Mutating a nanobody against the molecular chaperone TorD

The target is TorD from Gammaproteobacteria: MDMHEQATAVTSTAGSTVSGDTVPELRAQGAIHRLLARLLEQEIDADLLQLLRSDLREPLAAVGIGLDGLMPAAETTDGQILEALAEEYTGLLVAPGGVSPYFSVFETGCMFQHPCDRVVEAYHAAGWDYRRHYSGEFPDHIGTMLGFVGILFDAEADAREGITDADAEEIARQRTAFIVDLLAPWAPGWCRRAAQAALHPFYRQLLGLLEQMLWSEISALVDRRQLRDIQLSNRREPKKLDYNADFRKASGV

The starting nanobody, numbered sequentially along its chain, is: ELQLVESGGGLVQAGGSLTVSCAASGFTSNLDTMGWSRQAPGKERELVAYIFFLGTTGYEDTVKGRFTISRDNAKNTLYLQMNSLKPEDTAMYYCARRSFGRREWQYWGQGTQVTVSG

Modelled complex:
Amino acid sequence: MDMHEQATAVTSTAGSTVSGDTVPELRAQGAIHRLLARLLEQEIDADLLQLLRSDLREPLAAVGIGLDGLMPAAETTDGQILEALAEEYTGLLVAPGGVSPYFSVFETGCMFQHPCDRVVEAYHAAGWDYRRHYSGEFPDHIGTMLGFVGILFDAEADAREGITDADAEEIARQRTAFIVDLLAPWAPGWCRRAAQAALHPFYRQLLGLLEQMLWSEISALVDRRQLRDIQLSNRREPKKLDYNADFRKASGV
Amino acid sequence: ELQLVESGGGLVQAGGSLTVSCAASGFTSNLDTMGWSRQAPGKERELVAYIFFLGTTGYEDTVKGRFTISRDNAKNTLYLQMNSLKPEDTAMYYCARRSFGRREWQYWGQGTQVTVSG
Repeated sequence: MDMHEQATAVTSTAGSTVSGDTVPELRAQGAIHRLLARLLEQEIDADLLQLLRSDLREPLAAVGIGLDGLMPAAETTDGQILEALAEEYTGLLVAPGGVSPYFSVFETGCMFQHPCDRVVEAYHAAGWDYRRHYSGEFPDHIGTMLGFVGILFDAEADAREGITDADAEEIARQRTAFIVDLLAPWAPGWCRRAAQAALHPFYRQLLGLLEQMLWSEISALVDRRQLRDIQLSNRREPKKLDYNADFRKASGV
Repeated sequence: ELQLVESGGGLVQAGGSLTVSCAASGFTSNLDTMGWSRQAPGKERELVAYIFFLGTTGYEDTVKGRFTISRDNAKNTLYLQMNSLKPEDTAMYYCARRSFGRREWQYWGQGTQVTVSG
């Protein structure tokens, strides 16, 4: 019996038979997590701005993200748009008064504490070299952590297509544990607070989308008691970065 | 509670066209995946078309090129445009919806009957 036919027959979990497969959805989930990772780890440059206006315009509009503040006008040049985006990035993610995007700082007020060690252990268990990526000095930065989730979606898709011989179900379990144990305790709460601080409409919408995505993912992975505990955890006030030492070291500012 | 209500079903001649709609009431998200399934008498329900949160669509092979799924998030409405209808397309058509991150359909409508004669 063809395994493809078997997989198609069992996709009727909600009372329907599906002839497609899950790989396109896994790829889409990977892509959005990697895009969010890029947008949180680095300023928007000219090339990315053009992608947001073109190839990414329709997909982002579908999830409620428009181009407010991203379009040229008679009195607003691309240089001014890019500068406004850079100012917002700095004010949200690097300024001393901003809500810190690091798991260790959110939990303890200090960089590179036990929460960071747990994240690095998860990367090593998956064979991922986070230091070869853009934000490689900061393993527990929310952008780096989202990039890893994106990589695990792609790795599962690769395994299900037979591109690798990896265990797709083990990859899915690793992704679940990472989301539930390492992102869920703090990341939605960070998103909410960062969105409240955001002045640029693109970043505000982006952070709102990320919060919605995280809550939807978490809700799919945990029971009601766990969800209540996670919601409570995200309502706690985050620890603030040690004013001069850790912020300057982490951001290079 | 989220509720889904299909409409637009009816009797149509073979080769004809029909659009069915699904209106949602209650809490929804633009991140939701939505789809159409159909069930002919004596057969299992089968997925016909789906649309992912980023607008990516998929179709069952026998309807590809004839059916078009679309969504209007402002109206909380899902559509299925069915062209070149065949008698084997006769079925109860159900709207379905699931949140981002779930693999199983969470919500179903009551269905709308499409009957193709000739």

All structures and binding effects described here are predicted by computation, not measured.

1. Binding is evaluated for S99→H with W105→S, a pair predicted to hurt it severely relative to the starting design, the first template. Both positions lie in the binder's CDR3, where S99 only grazes target S216 and W105 has no steady partner. The mutant cannot be placed reliably on TorD, a loss these sparse contacts do not explain.

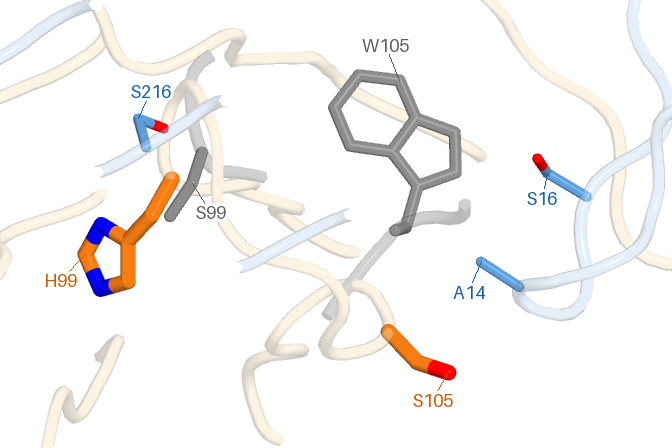
W105→S and S99→H are laid onto the template's pose near target A14, S16 and S216, with old side chains gray, new ones orange and target residues blue. In every panel, a dashed line is a polar contact in that particular model; the text counts only contacts that most of the models share.

2. The binder bearing F52→H and F100→E is predicted to fall far short of the template. In CDR2, F52 rests against target P24 and E25. In CDR3, F100 lies among target Q29, H33, M213, S216 and E217, with its backbone hydrogen-bonded to S216. No dependable pose remains. A carboxylate beside target M213 and E217 is plausibly unfavorable, although its effect cannot be separated from that of the histidine.

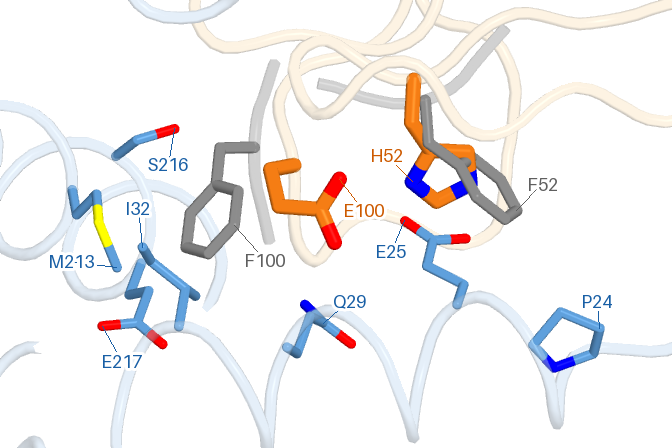
F100→E and F52→H are overlaid on the template's pose, with target P24, E25, Q29, M213 and E217.

3. What F53→N and S99→N produce, where the target is concerned, is much weaker predicted binding. F53 of CDR2 covers target A28, Q29, I32 and V63, a largely nonpolar helical surface, whereas binder S99 hardly participates. The mutant's placement is uncertain, perhaps because a small, polar amide is a poor cover for that surface.

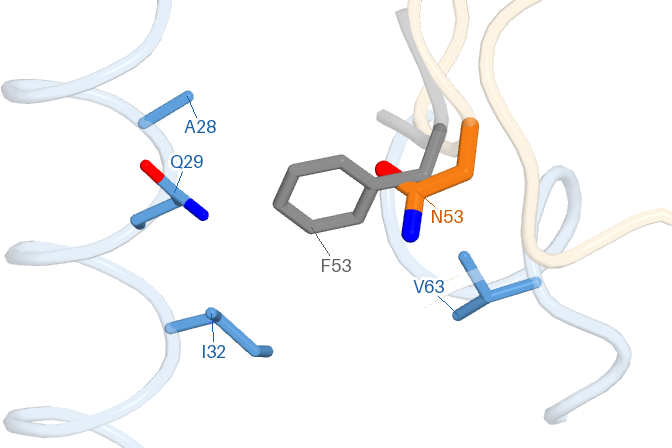
F53→N is shown on the template's pose among target A28, Q29, I32 and V63.

4. In this binder, N30→L with F100→T sharply reduces computed binding. N30 of CDR1 touches target V63 in the template, but the mutant yields no trustworthy complex from which to read new contacts. Short, branched threonine probably cannot bridge target Q29 and M213 as the phenyl ring does, though the leucine may share the blame.

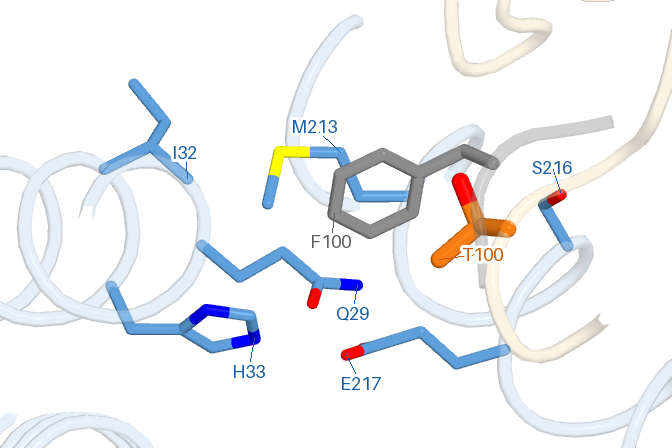
F100→T is superimposed on the template's pose beside target Q29, H33, M213, S216 and E217.

5. Evaluated together, R102→M and W105→V badly hurt predicted binding. Of these CDR3 residues, R102 donates a hydrogen bond to the backbone of target S219 and leans on A220, while W105 makes no lasting contact. The mutant has no well-defined pose. Methionine's side chain cannot supply that bond, but both mutants lacking W105 fare poorly, so the tryptophan may also matter by supporting the loop.

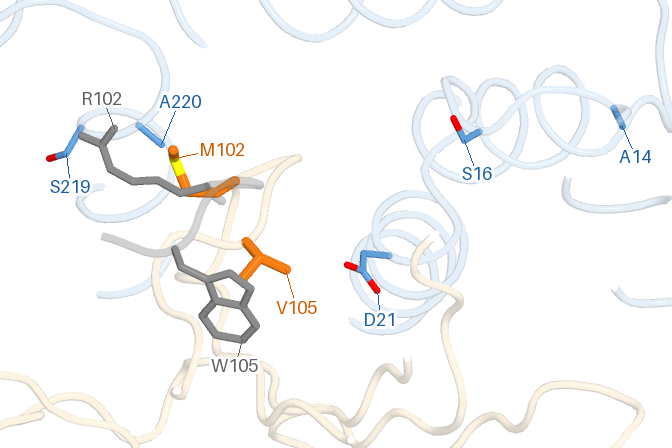
R102→M and W105→V appear with target A14, S16, D21, S219 and A220.

6. The binder bearing F52→R and E104→H greatly underperforms the template in the prediction. Arginine replaces the ring beside target P24 and E25, while E104 of CDR3 has no regular contact to lose. Although a salt bridge to target E25 is conceivable, no convincing complex emerges. Nonpolar contact may matter more at position 52 than complementary charge.

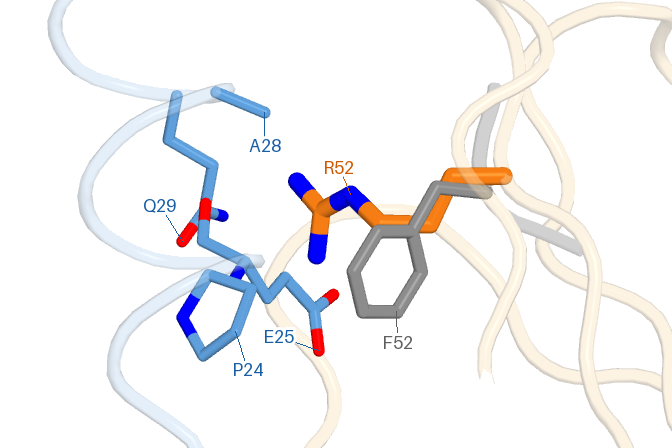
F52→R is laid onto the template's pose next to target P24, E25, A28 and Q29.

7. What L54→F and G58→V produce in CDR2 is tighter predicted binding. L54 meets only target P59, whereas F54 also reaches A31 and I32, suggesting that the larger ring fills this nonpolar site better. V58 has no steady contact, like the glycine before it, but an indirect contribution remains possible. The pose shifts: binder T33 gains a hydrogen bond to target E25, and binder F100 trades its packing against target S216 for I32. This mutant becomes the template.

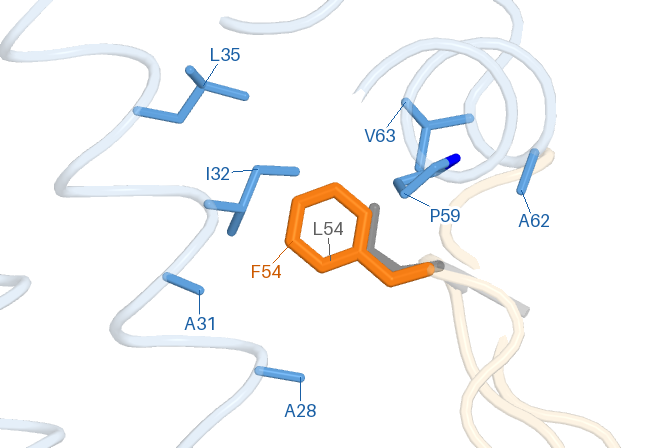
L54→F is shown among target A31, I32, L35, P59 and V63.

8. In the new template, F54→M with R98→Y greatly reduces modelled binding. The pair removes both the ring against target A31, I32 and P59 and the salt bridge from R98 of CDR3 to target E25. Neutral tyrosine cannot replace the charge, and flexible methionine may fill the ring's space poorly. Either loss could account for the lack of a reliable pose.

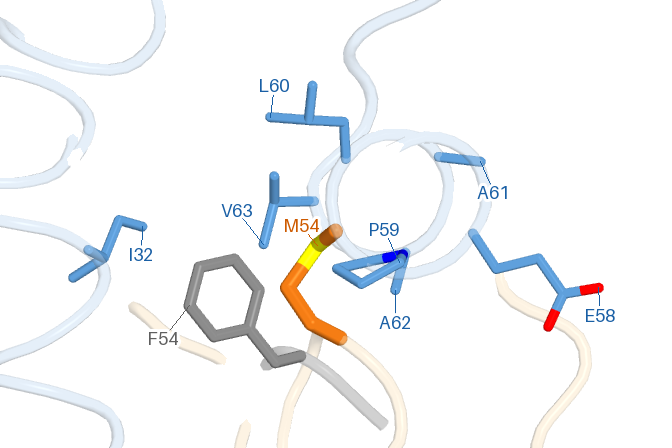
F54→M is overlaid on the template's pose near target I32, P59, A62 and V63.

9. Binding is evaluated for F53→L with R98→K, which together are predicted to help it. L53 keeps the contacts with target A28, I32 and V63 while giving up polar Q29, and K98 preserves the salt bridge to target E25. Elsewhere, binder Y50 gains a hydrogen bond to the backbone of target D21 and contact with E25, although binder R103 approaches the like charge of target R175. Smaller side chains of similar character may allow a better fit, but neither mutation can be credited alone. Both pass into the template.

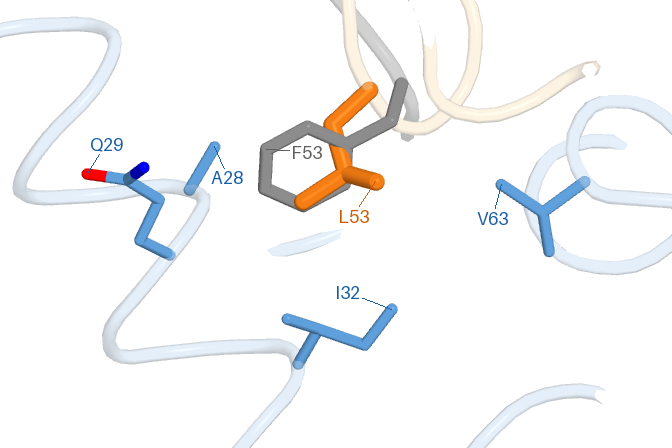
F53→L appears beside target A28, Q29, I32 and V63.

10. The binder bearing Y50→F and F54→Y is expected to bind far less well than the template. One CDR2 ring loses a hydroxyl and another gains one, leaving the mutant without a credible placement. F50 cannot make the side-chain hydrogen bond to target D21, and Y54 brings a polar group to a ring that lies against target V10, A31, I32 and P59. Burying that group may be costly, though the two effects are not separated.

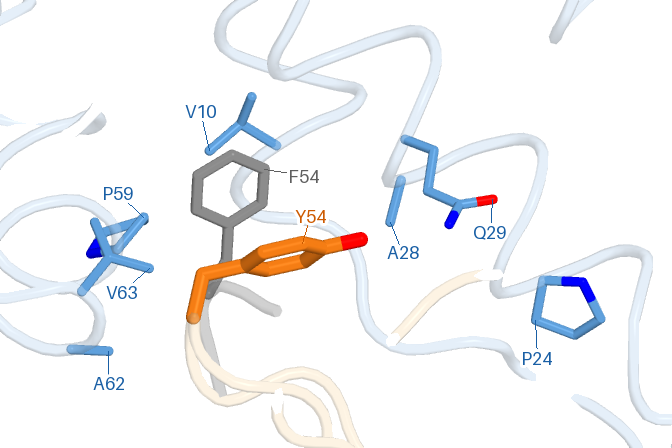
F54→Y is superimposed on the template's pose with target V10, A28, P59 and V63.

11. What T33→H and K98→R produce is much weaker computed binding. T33 of CDR1 now only brushes target E25, the salt-bridge partner of binder K98, and the mutant's contacts cannot be assigned. Since arginine forms that bridge in earlier templates, suspicion falls on the bulkier histidine, or on crowding when both residues grow beside the same glutamate.

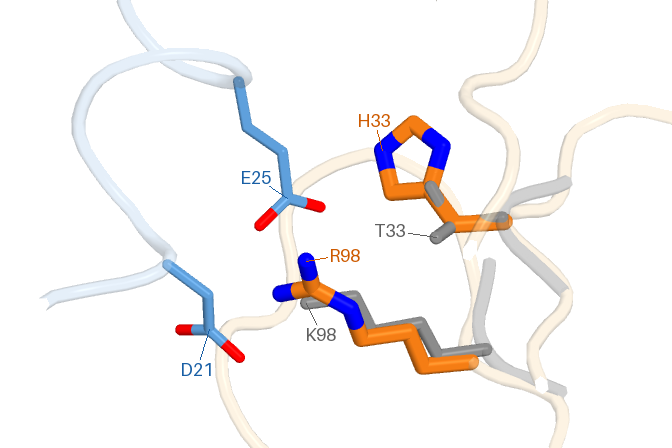
K98→R and T33→H are laid onto the template's pose near target D21 and E25.

12. In this binder, F52→G with K98→R steeply reduces predicted binding. Arginine retains the charge that pairs with target E25, but glycine removes the entire side chain covering target P24, E25 and A28. No secure pose is found. Lost packing and a looser CDR2 are likely causes, although the return to arginine is not tested alone.

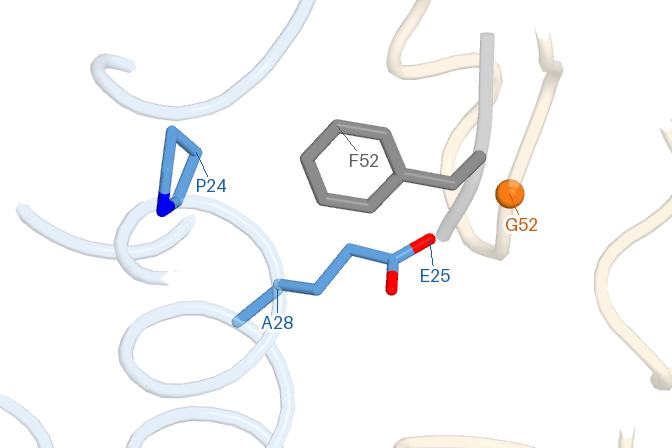
F52→G is shown with target P24, E25 and A28.

13. When G55→V and T57→N are evaluated, they hurt modelled binding considerably. In the template's CDR2, G55 and T57 merely skim target A62 and A14, respectively. The mutant adopts a shifted pose in which V55 meets target A28 and N57 has no steady partner. Binder L53 loses target A28, and binder F100 loses target H33, so the valine seems to gain its contact at the expense of established ones.

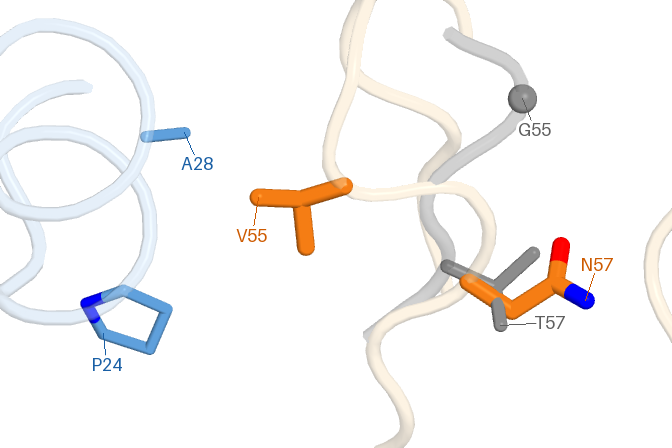
G55→V and T57→N appear near target P24 and A28, with the old binder laid onto the new pose.

14. The binder bearing L53→M and T57→L underperforms the template in the prediction. M53 keeps target I32 but exchanges A28 and V63 for M213, while L57 finds no lasting contact. As the pose shifts, binder F54 gains target L60 and L209, but binder Y50 loses its bond to target D21 and binder F52 leaves target P24. The new nonpolar contacts apparently do not repay those surrendered.

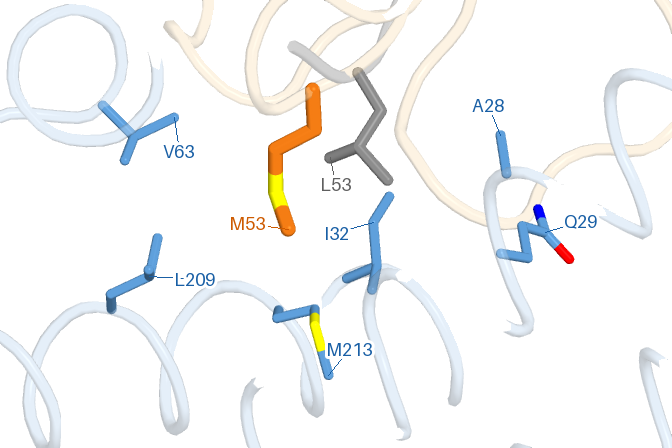
L53→M is shown among target A28, I32, V63, L209 and M213.

15. What S29→T and V58→W produce is far weaker predicted binding. In CDR1, T29 loses the faint touch of serine on target Q212, while in CDR2, W58 rests on target P24 as valine does. The binder moves, bringing its L53 against target M213 and its F54 against target L60 and L209. Meanwhile its N30 and L31 part from target V63, and its Y50 from target E25. The bulky indole may be forcing this rearrangement.

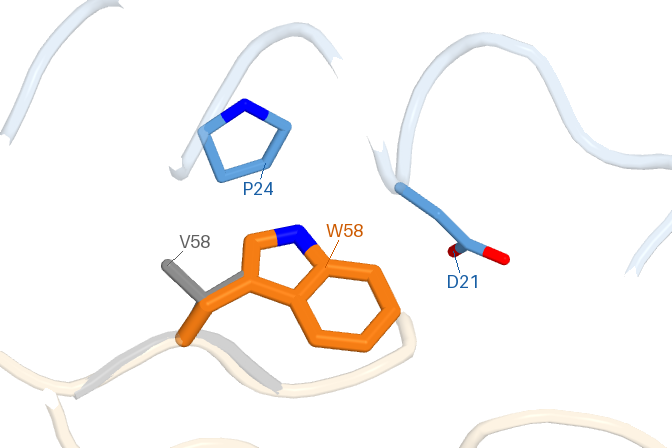
V58→W appears beside target D21 and P24, with the old binder laid onto the new pose.

16. In this binder, F52→L with F100→Y boosts predicted binding. L52 retains target P24, E25 and A28, so these contacts do not require a ring. Y100 keeps target Q29, I32, M213, S216 and E217 and the backbone hydrogen bond to S216, dropping only H33. Binder Y50 and V58 gain contact with target V18, while Y50 gives up target E25 and its bond to D21, which is evidently dispensable here. The benefit may come from this repacking, but neither mutation is isolated. Both are kept.

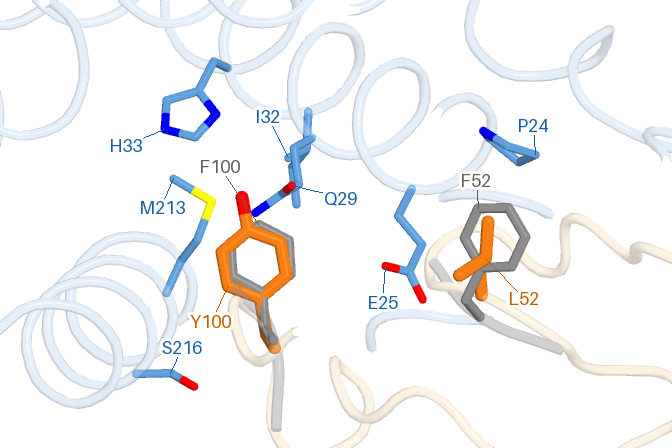
F100→Y and F52→L are shown with target P24, E25, Q29, I32, H33, M213 and S216.

Mutant 16 is the best design overall and is predicted to bind far better than the start. It carries F52→L, F53→L, L54→F, G58→V, R98→K and F100→Y: ELQLVESGGGLVQAGGSLTVSCAASGFTSNLDTMGWSRQAPGKERELVAYILLFGTTVYEDTVKGRFTISRDNAKNTLYLQMNSLKPEDTAMYYCARKSYGRREWQYWGQGTQVTVSG

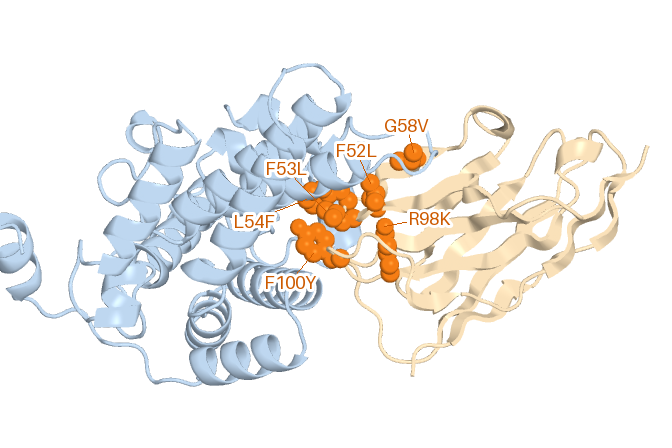
The whole final complex is shown with the target pale blue, the binder pale orange and the side chains that differ from the start as orange spheres.

Against TorD, the predictions favor a nonpolar CDR2 of closely matched shape: leucine at 52 over target P24, E25 and A28, leucine at 53 against target A28 and I32, and phenylalanine at 54 among target V10, A31, I32, P59 and V63. A compact valine at 58 suits target V18 and P24. In CDR3 they favor a positive charge at 98 for target E25, lysine in the best design, and an aromatic ring at 100 spanning target Q29, I32 and M213. Binder L31, against target V63, L209, Q212 and M213, and binder R102, bonded to the backbone of target S219, are retained from the start.

The predictions disfavor mutants with small polar or charged side chains in place of the rings at binder positions 52, 53 and 100, glycine or histidine at 52, tyrosine at 54, or methionine at 53 or 54. The same holds for extra bulk at 33 and 55, tryptophan at 58, and loss of W105 or the charge at 98. Because every mutant carries two mutations, these preferences are inferred from pairs, and the favored pairs adjust size and shape while preserving the broad chemistry of the existing contacts.